The starting design is an 89-residue helical minibinder, modelled against a DUF4440 domain-containing protein. It rests its second helix on a helix of the target, while the end of its fourth helix and its short tail reach in among the neighbouring loops and strands.

Target sequence: MTTETADKPTAPRTTTAEPTAPETTTAEPTTATPTEQADLKAIEQVVATVERTQRAKDPEGFLALFHPDALWTTAHGKVLIGFDAIAEFTRAVLPAATWDGEVTYEVVHAQFLRPDVAAVKVRQVYHSPTGDSEGAPLYVMTKQDDGRWLLHACQNTEVRVD

Starting binder sequence: GLTIRERKVKEAKTLYRAAKKLLKRSSDPDDRARLERLRRIIRALLRIDDDDKTLAYVLSSDEEGKEDLTIEEVEERLKPYLEDIDRFS

Predicted structure:
Amino acid sequence: MTTETADKPTAPRTTTAEPTAPETTTAEPTTATPTEQADLKAIEQVVATVERTQRAKDPEGFLALFHPDALWTTAHGKVLIGFDAIAEFTRAVLPAATWDGEVTYEVVHAQFLRPDVAAVKVRQVYHSPTGDSEGAPLYVMTKQDDGRWLLHACQNTEVRVD
Amino acid sequence: GLTIRERKVKEAKTLYRAAKKLLKRSSDPDDRARLERLRRIIRALLRIDDDDKTLAYVLSSDEEGKEDLTIEEVEERLKPYLEDIDRFS
């Protein structure tokens, strides 16, 4: 008499869930139109220019990215309304920066609110000798008639990482 | 009591006046260059944390600081605030 107790027929497969690599593609549409793909690239190039002009302490290169009616609230909570206020602040503060470290800007997410309006989340990191600090800007960007994307509203928030 | 921001502004104003006082006394070109750089840094801090009308008054005033500070003391007391400028955005 041989009873073999099959053990269980079947373990359910445990998951295999490799979490597929985060389908950042779930946010990045495989259905993006060619125009949307070009616009996302242009938006990323604007953010790359923000990084470059900040690293170079180049106020005019930074200011060229702003819409004339732009709004900016800095990580410090300084409220700047309109290009003249933004320019005056930038020309006074950016060249005075003392850092020898690096600043990086990364687009975390971009979404079109309209074909010519994007909400862009950015991760900003300052790498300083005393440690890193991080901002989480929101950029609202608008596409101009000539196809350029400009910073129209910028709101930063300092990230606490302790 | 003063908020953290108000303490930063008060200290920045004190250091700005001290740097102006040192500039009036200094003829050494290297010291003058250090002091002008410190004034730009302090002006940036005031632009970040103070309103524009108060800032304009401080920047245009000939009022001398009450403290007799050295250039090195201005630099040392300024250090805690340099990260604010370096986090420009």

On the binder's second helix, Ala44, Arg47 and Ile48 cover a patch around target Phe89 and Val93. In the binder's tail, Phe88 nestles among largely nonpolar target residues, including Phe62, Trp72, Phe89 and Leu94.

All structures and outcomes here are computed, and none has been confirmed by experiment. Each mutation is made in the baseline, meaning the best binder so far, and judged against it.

## Mutant 1: Ile85 to Thr

Problem: Ile85, on the binder's fourth helix, lies against target Ala96 and Ala97. Assume it becomes Thr. Is binding predicted to drop?

Solution: Yes, it is predicted to drop, so Ile85 stays. The mutant has no reliable placement on the target. Threonine is smaller and more polar, and probably covers the two alanines less well.

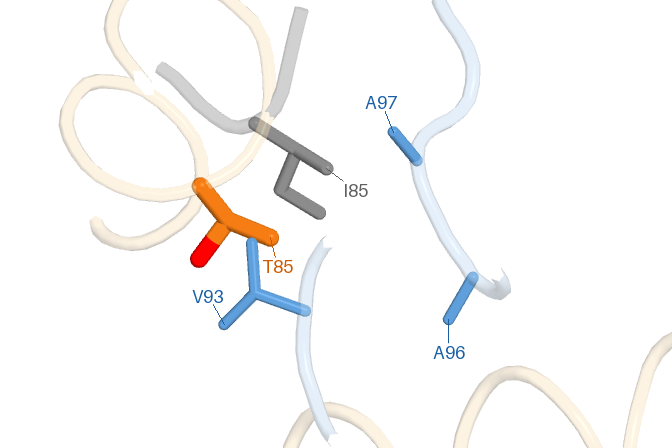
Ile85 to Thr near target Val93, Ala96 and Ala97, with the old side chain gray, the new one orange and target residues blue. Throughout, dashed lines are the polar contacts of just the one model drawn; some don't hold up in repeat predictions, and the text doesn't count them.

## Mutant 2: Arg87 to Met

Problem: Arg87, in the binder's tail, forms a salt bridge with target Glu158, and its backbone hydrogen-bonds to target His76. Classify Arg87 to Met as affinity-enhancing, affinity-reducing or neutral.

Solution: Affinity-reducing, by prediction, with the new contacts uncertain. Methionine keeps much of the length, which suggests that arginine's charged, hydrogen-bonding tip matters.

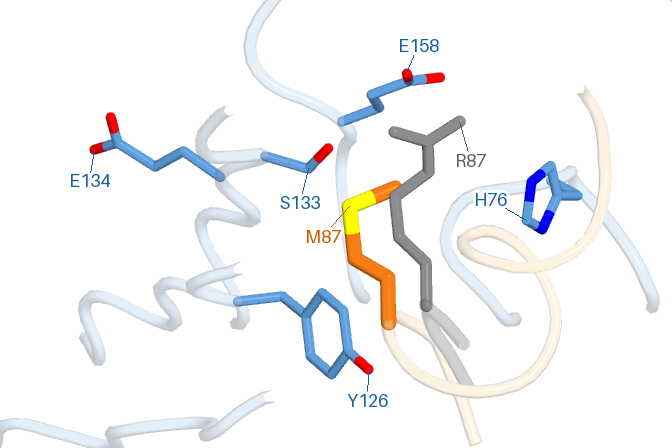
Arg87 to Met, with target His76, Tyr126 and Glu158.

## Mutant 3: Ala44 to Lys

Problem: Ala44, on the binder's second helix, touches target Val93. Would Ala44 to Lys bind any differently from the baseline?

Solution: Yes, it is predicted to bind far more weakly. No dependable pose emerges, but a long, charged side chain plausibly fits badly where a methyl group meets a nonpolar surface.

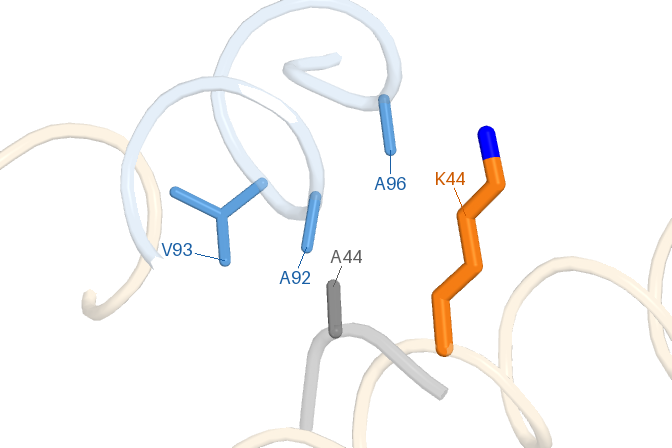
Ala44 to Lys beside target Ala92, Val93 and Ala96.

## Mutant 4: Ile48 to Tyr

Problem: One turn along, binder Ile48 fits against target His76, Phe89 and Val93. Is Ile48 to Tyr harmful or helpful?

Solution: Very harmful to predicted binding. Where the mutant would sit is unclear, though tyrosine's rigid ring may be too bulky for the space isoleucine fills.

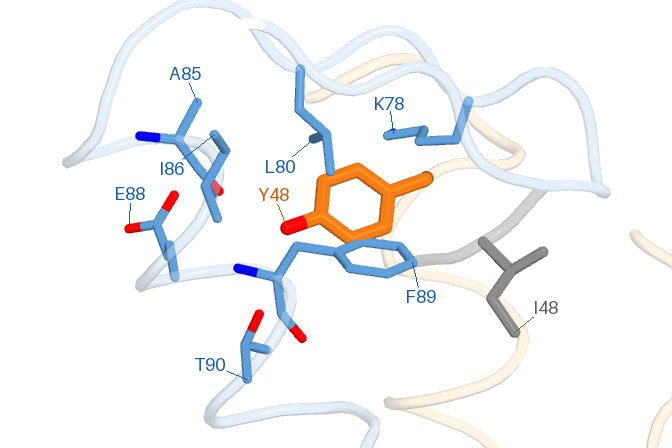
Ile48 to Tyr, laid onto the baseline's pose, with target Lys78, Ala85 and Phe89.

## Mutant 5: Arg87 to Gln

Problem: Binder Arg87 still contacts target His76 and Glu158. Good or bad for binding: Arg87 to Gln?

Solution: Bad, the prediction says, and the bound arrangement is left in doubt. Glutamine can hydrogen-bond but is shorter and neutral, so polarity alone seems a poor substitute.

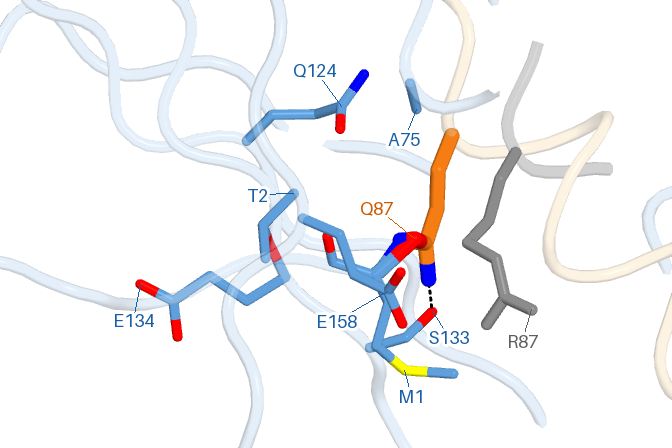
Arg87 to Gln, with target Ser133, Glu134 and Glu158.

## Mutant 6: Asp86 to His

Problem: Asp86 ends the binder's fourth helix, touching target Thr98 and Trp99 and hydrogen-bonding to both backbones and the threonine side chain. Evaluate Asp86 to His: better binder, worse binder or equivalent?

Solution: About equivalent as modelled, so Asp86 stays. Histidine gives up those hydrogen bonds and leans on target Trp99 and Tyr126. Contact between rings may repay the loss.

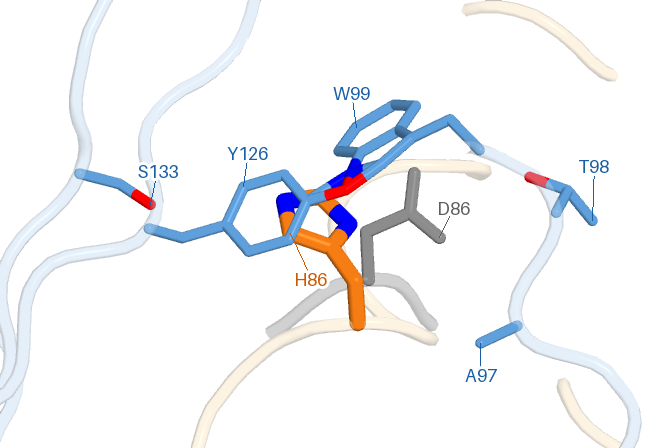
Asp86 to His among target Thr98, Trp99 and Tyr126.

## Mutant 7: Ile41 to Met

Problem: Ile41, on the binder's second helix, meets Thr98 in a target loop. Assume it becomes Met. Is binding predicted to drop?

Solution: No, it is predicted to rise, and Met41 joins the baseline. Its partner is still target Thr98, so the contacts offer no clear explanation. A flexible, unbranched chain may settle against the loop more easily.

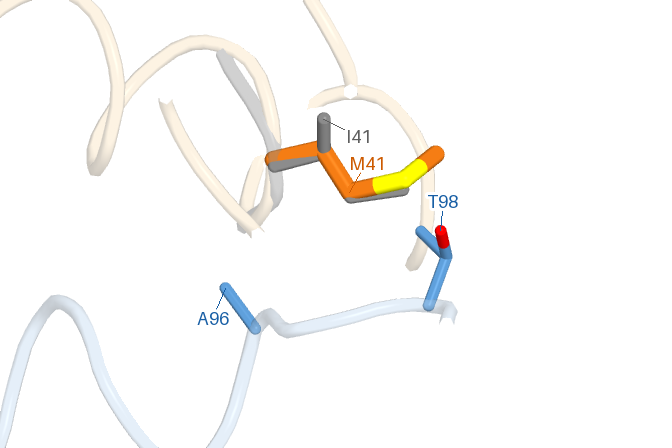
Ile41 to Met near target Ala96 and Thr98.

## Mutant 8: Arg87 to Gln alongside Met41

Problem: In this baseline, binder Arg87 keeps its backbone bond to target His76, lies against Tyr126 and hydrogen-bonds to Ser133. Is Arg87 to Gln now affinity-enhancing, affinity-reducing or neutral?

Solution: Strongly affinity-reducing, as computed. Glutamine retains the target His76 and Tyr126 contacts but loses Ser133, and binder Met41 parts from target Thr98. Shortening this side chain may disturb how the wider interface sits.

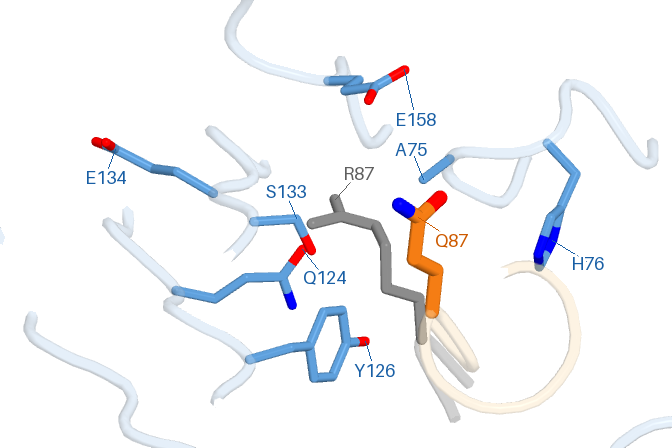
Arg87 to Gln, with target His76, Tyr126 and Ser133.

## Mutant 9: Arg87 to Ile

Problem: With binder Arg87 still touching target His76, Tyr126 and Ser133, would Arg87 to Ile change binding?

Solution: Yes, binding is expected to be far weaker, and the mutant cannot be placed with confidence. Short, branched and nonpolar, isoleucine presumably replaces neither arginine's reach nor its polar bonds.

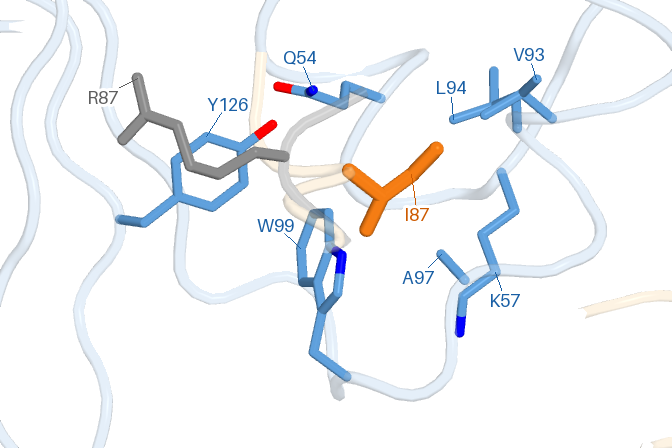
Arg87 to Ile, laid onto the baseline's pose, with target Gln54, Trp99 and Tyr126.

## Mutant 10: Asp49 to Phe

Problem: Asp49 ends the binder's second helix and has no consistent contact with the target. Is Asp49 to Phe harmful or helpful?

Solution: Helpful, by prediction, and Phe49 is carried forward. The ring settles against target His76, as does binder Asp84. Binder Asp52 gains a salt bridge to target Lys78, and binder Ser89 a backbone hydrogen bond to target Trp72. Covering the histidine probably adds useful surface and steadies these other contacts.

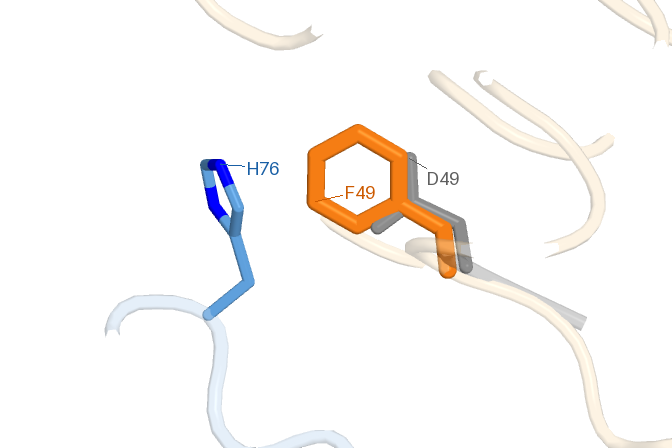
Asp49 to Phe beside target His76.

## Mutant 11: Ile48 to Glu

Problem: Binder Ile48 remains against target His76, Phe89 and Val93. Good or bad for binding: Ile48 to Glu?

Solution: Very bad in the prediction, which yields no trustworthy pose. Burying a negative charge on this mostly nonpolar patch would likely strip away its water with little compensation.

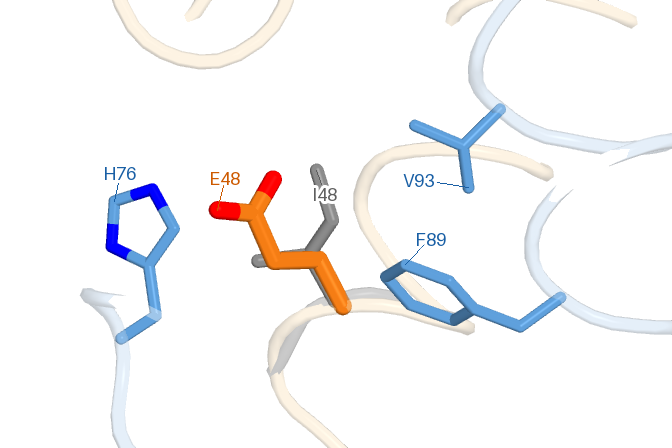
Ile48 to Glu, laid onto the baseline's pose, with target His76, Phe89 and Val93.

## Mutant 12: Arg87 to Gln alongside Met41 and Phe49

Problem: Binder Arg87 now has a salt bridge to target Glu158 as well as contacts with His76, Tyr126 and Ser133. Evaluate Arg87 to Gln: better binder, worse binder or equivalent?

Solution: A worse binder, as modelled. On the target, glutamine keeps His76 and Tyr126, touches Ala75 and hydrogen-bonds to the Glu134 backbone, but loses Ser133 and Glu158. Binder Glu83 also ends up near target Glu158, so losing the positive charge may both remove an attraction and expose a repulsion.

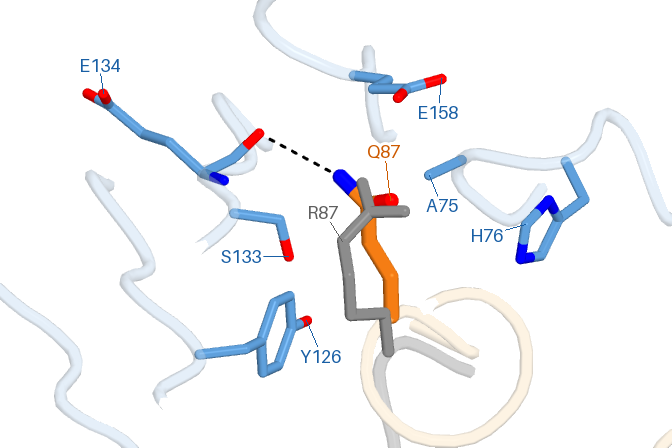
Arg87 to Gln, with target Ala75, Tyr126, Glu134 and Glu158.

## Mutant 13: Asp50 to Ala

Problem: Asp50, in the loop after the binder's second helix, hydrogen-bonds through its backbone to target Lys78. Assume it becomes Ala. Is binding predicted to drop?

Solution: No, it is predicted to rise, and Ala50 enters the baseline. The bond survives, since it does not use the side chain. The unchanged contact leaves the gain unexplained.

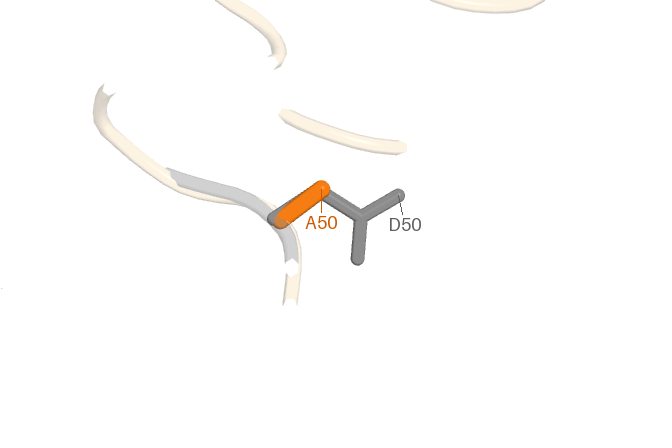
Asp50 to Ala, with no target residue close enough to be drawn.

## Mutant 14: Ile48 to Ala

Problem: Binder Ile48 again starts out against target His76, Phe89 and Val93. Classify Ile48 to Ala as affinity-enhancing, affinity-reducing or neutral.

Solution: Sharply affinity-reducing, by prediction. Alanine only grazes target His76, Lys78 and Phe89, and binder Ile85 loses touch with target Ala96. A methyl group seems too small to fill the site. Together with tyrosine and glutamate, it suggests that both fit and nonpolar character matter here.

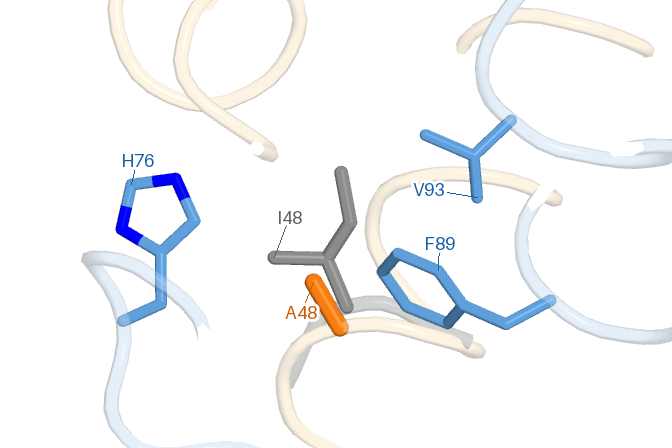
Ile48 to Ala, with target His76, Phe89 and Val93.

## Mutant 15: Arg47 to Tyr

Problem: Arg47, on the binder's second helix, lies along target Glu88, Phe89, Ala92 and Val93. It forms a salt bridge with that glutamate and a backbone hydrogen bond to target Lys78. Would Arg47 to Tyr bind any differently?

Solution: Yes, it is predicted to bind more strongly and becomes the baseline. Tyrosine keeps the backbone bond, rests on target Glu88, Phe89 and Ala92, and trades the salt bridge for a hydrogen bond. Its rigid ring may cover the target helix with less loss of freedom than flexible arginine.

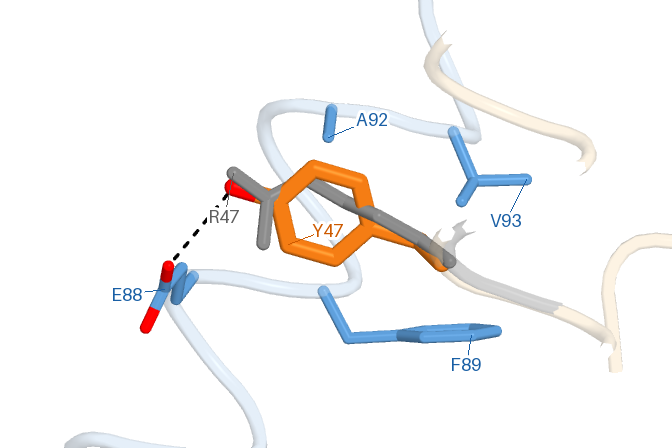
Arg47 to Tyr along target Glu88, Phe89, Ala92 and Val93.

## Mutant 16: Ser89 to Glu

Problem: Ser89, at the tip of the binder's tail, hydrogen-bonds to target Tyr105, Gln124 and Tyr126, and through its backbone to target Ala75, Tyr126 and Asn156. Is Ser89 to Glu harmful or helpful?

Solution: Neither, apparently: predicted binding stays about level, and Ser89 remains. Glutamate keeps most of these bonds, swaps the side-chain bond to target Tyr126 for one to Tyr139, and presses against target Trp72, Tyr105 and Tyr139. The cost of burying a charge may cancel the added contact.

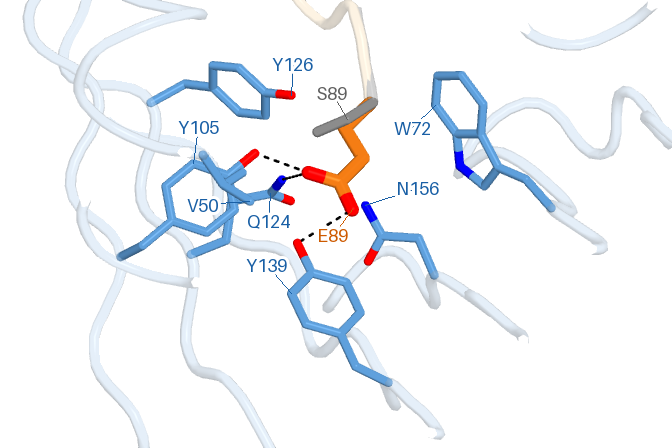
Ser89 to Glu among target Trp72, Tyr105, Gln124 and Tyr139.

## What the target wants

The best design of the series carries Ile41 to Met, Arg47 to Tyr, Asp49 to Phe and Asp50 to Ala. It has a confidently modelled interface and is predicted to bind far better than the start.

Final binder sequence: GLTIRERKVKEAKTLYRAAKKLLKRSSDPDDRARLERLRRMIRALLYIFADDKTLAYVLSSDEEGKEDLTIEEVEERLKPYLEDIDRFS

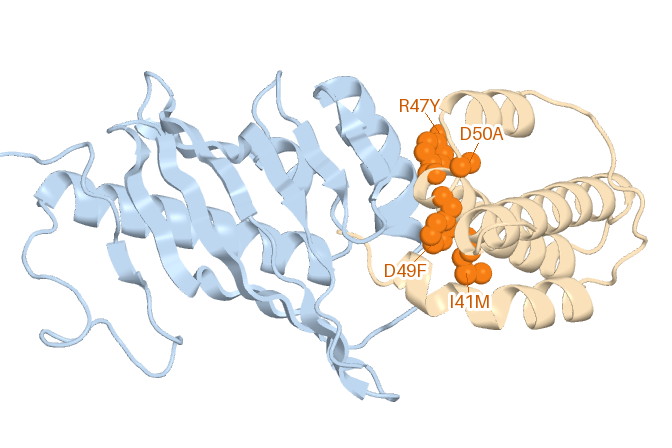
The final complex, with the target pale blue, the binder pale orange and the side chains that differ from the start as orange spheres.

Along the binder's second helix, the predictions favor a closely fitted, mostly nonpolar face: small Ala44 against target Val93, and medium-sized Ile48 against target His76, Phe89 and Val93. Around these, they favor flexible Met41 on target Thr98, and aromatic rings at binder positions 47 and 49, meeting target Glu88 and His76 respectively. Position 50 binds through its backbone and does better with alanine than aspartate.

At the binder's far end, they favor nonpolar Ile85 by target Ala96, and long, positive Arg87 near target Tyr126 and Glu158, although its exact contacts vary between models. Binder Phe88 fills an aromatic pocket and looks central, but no mutant tests it. Positions 86 and 89 make polar bonds yet tolerate histidine and glutamate respectively.

The predictions argue against lysine at binder position 44, against enlarging, shrinking or charging Ile48, against threonine at 85, and against exchanging Arg87 for a neutral side chain.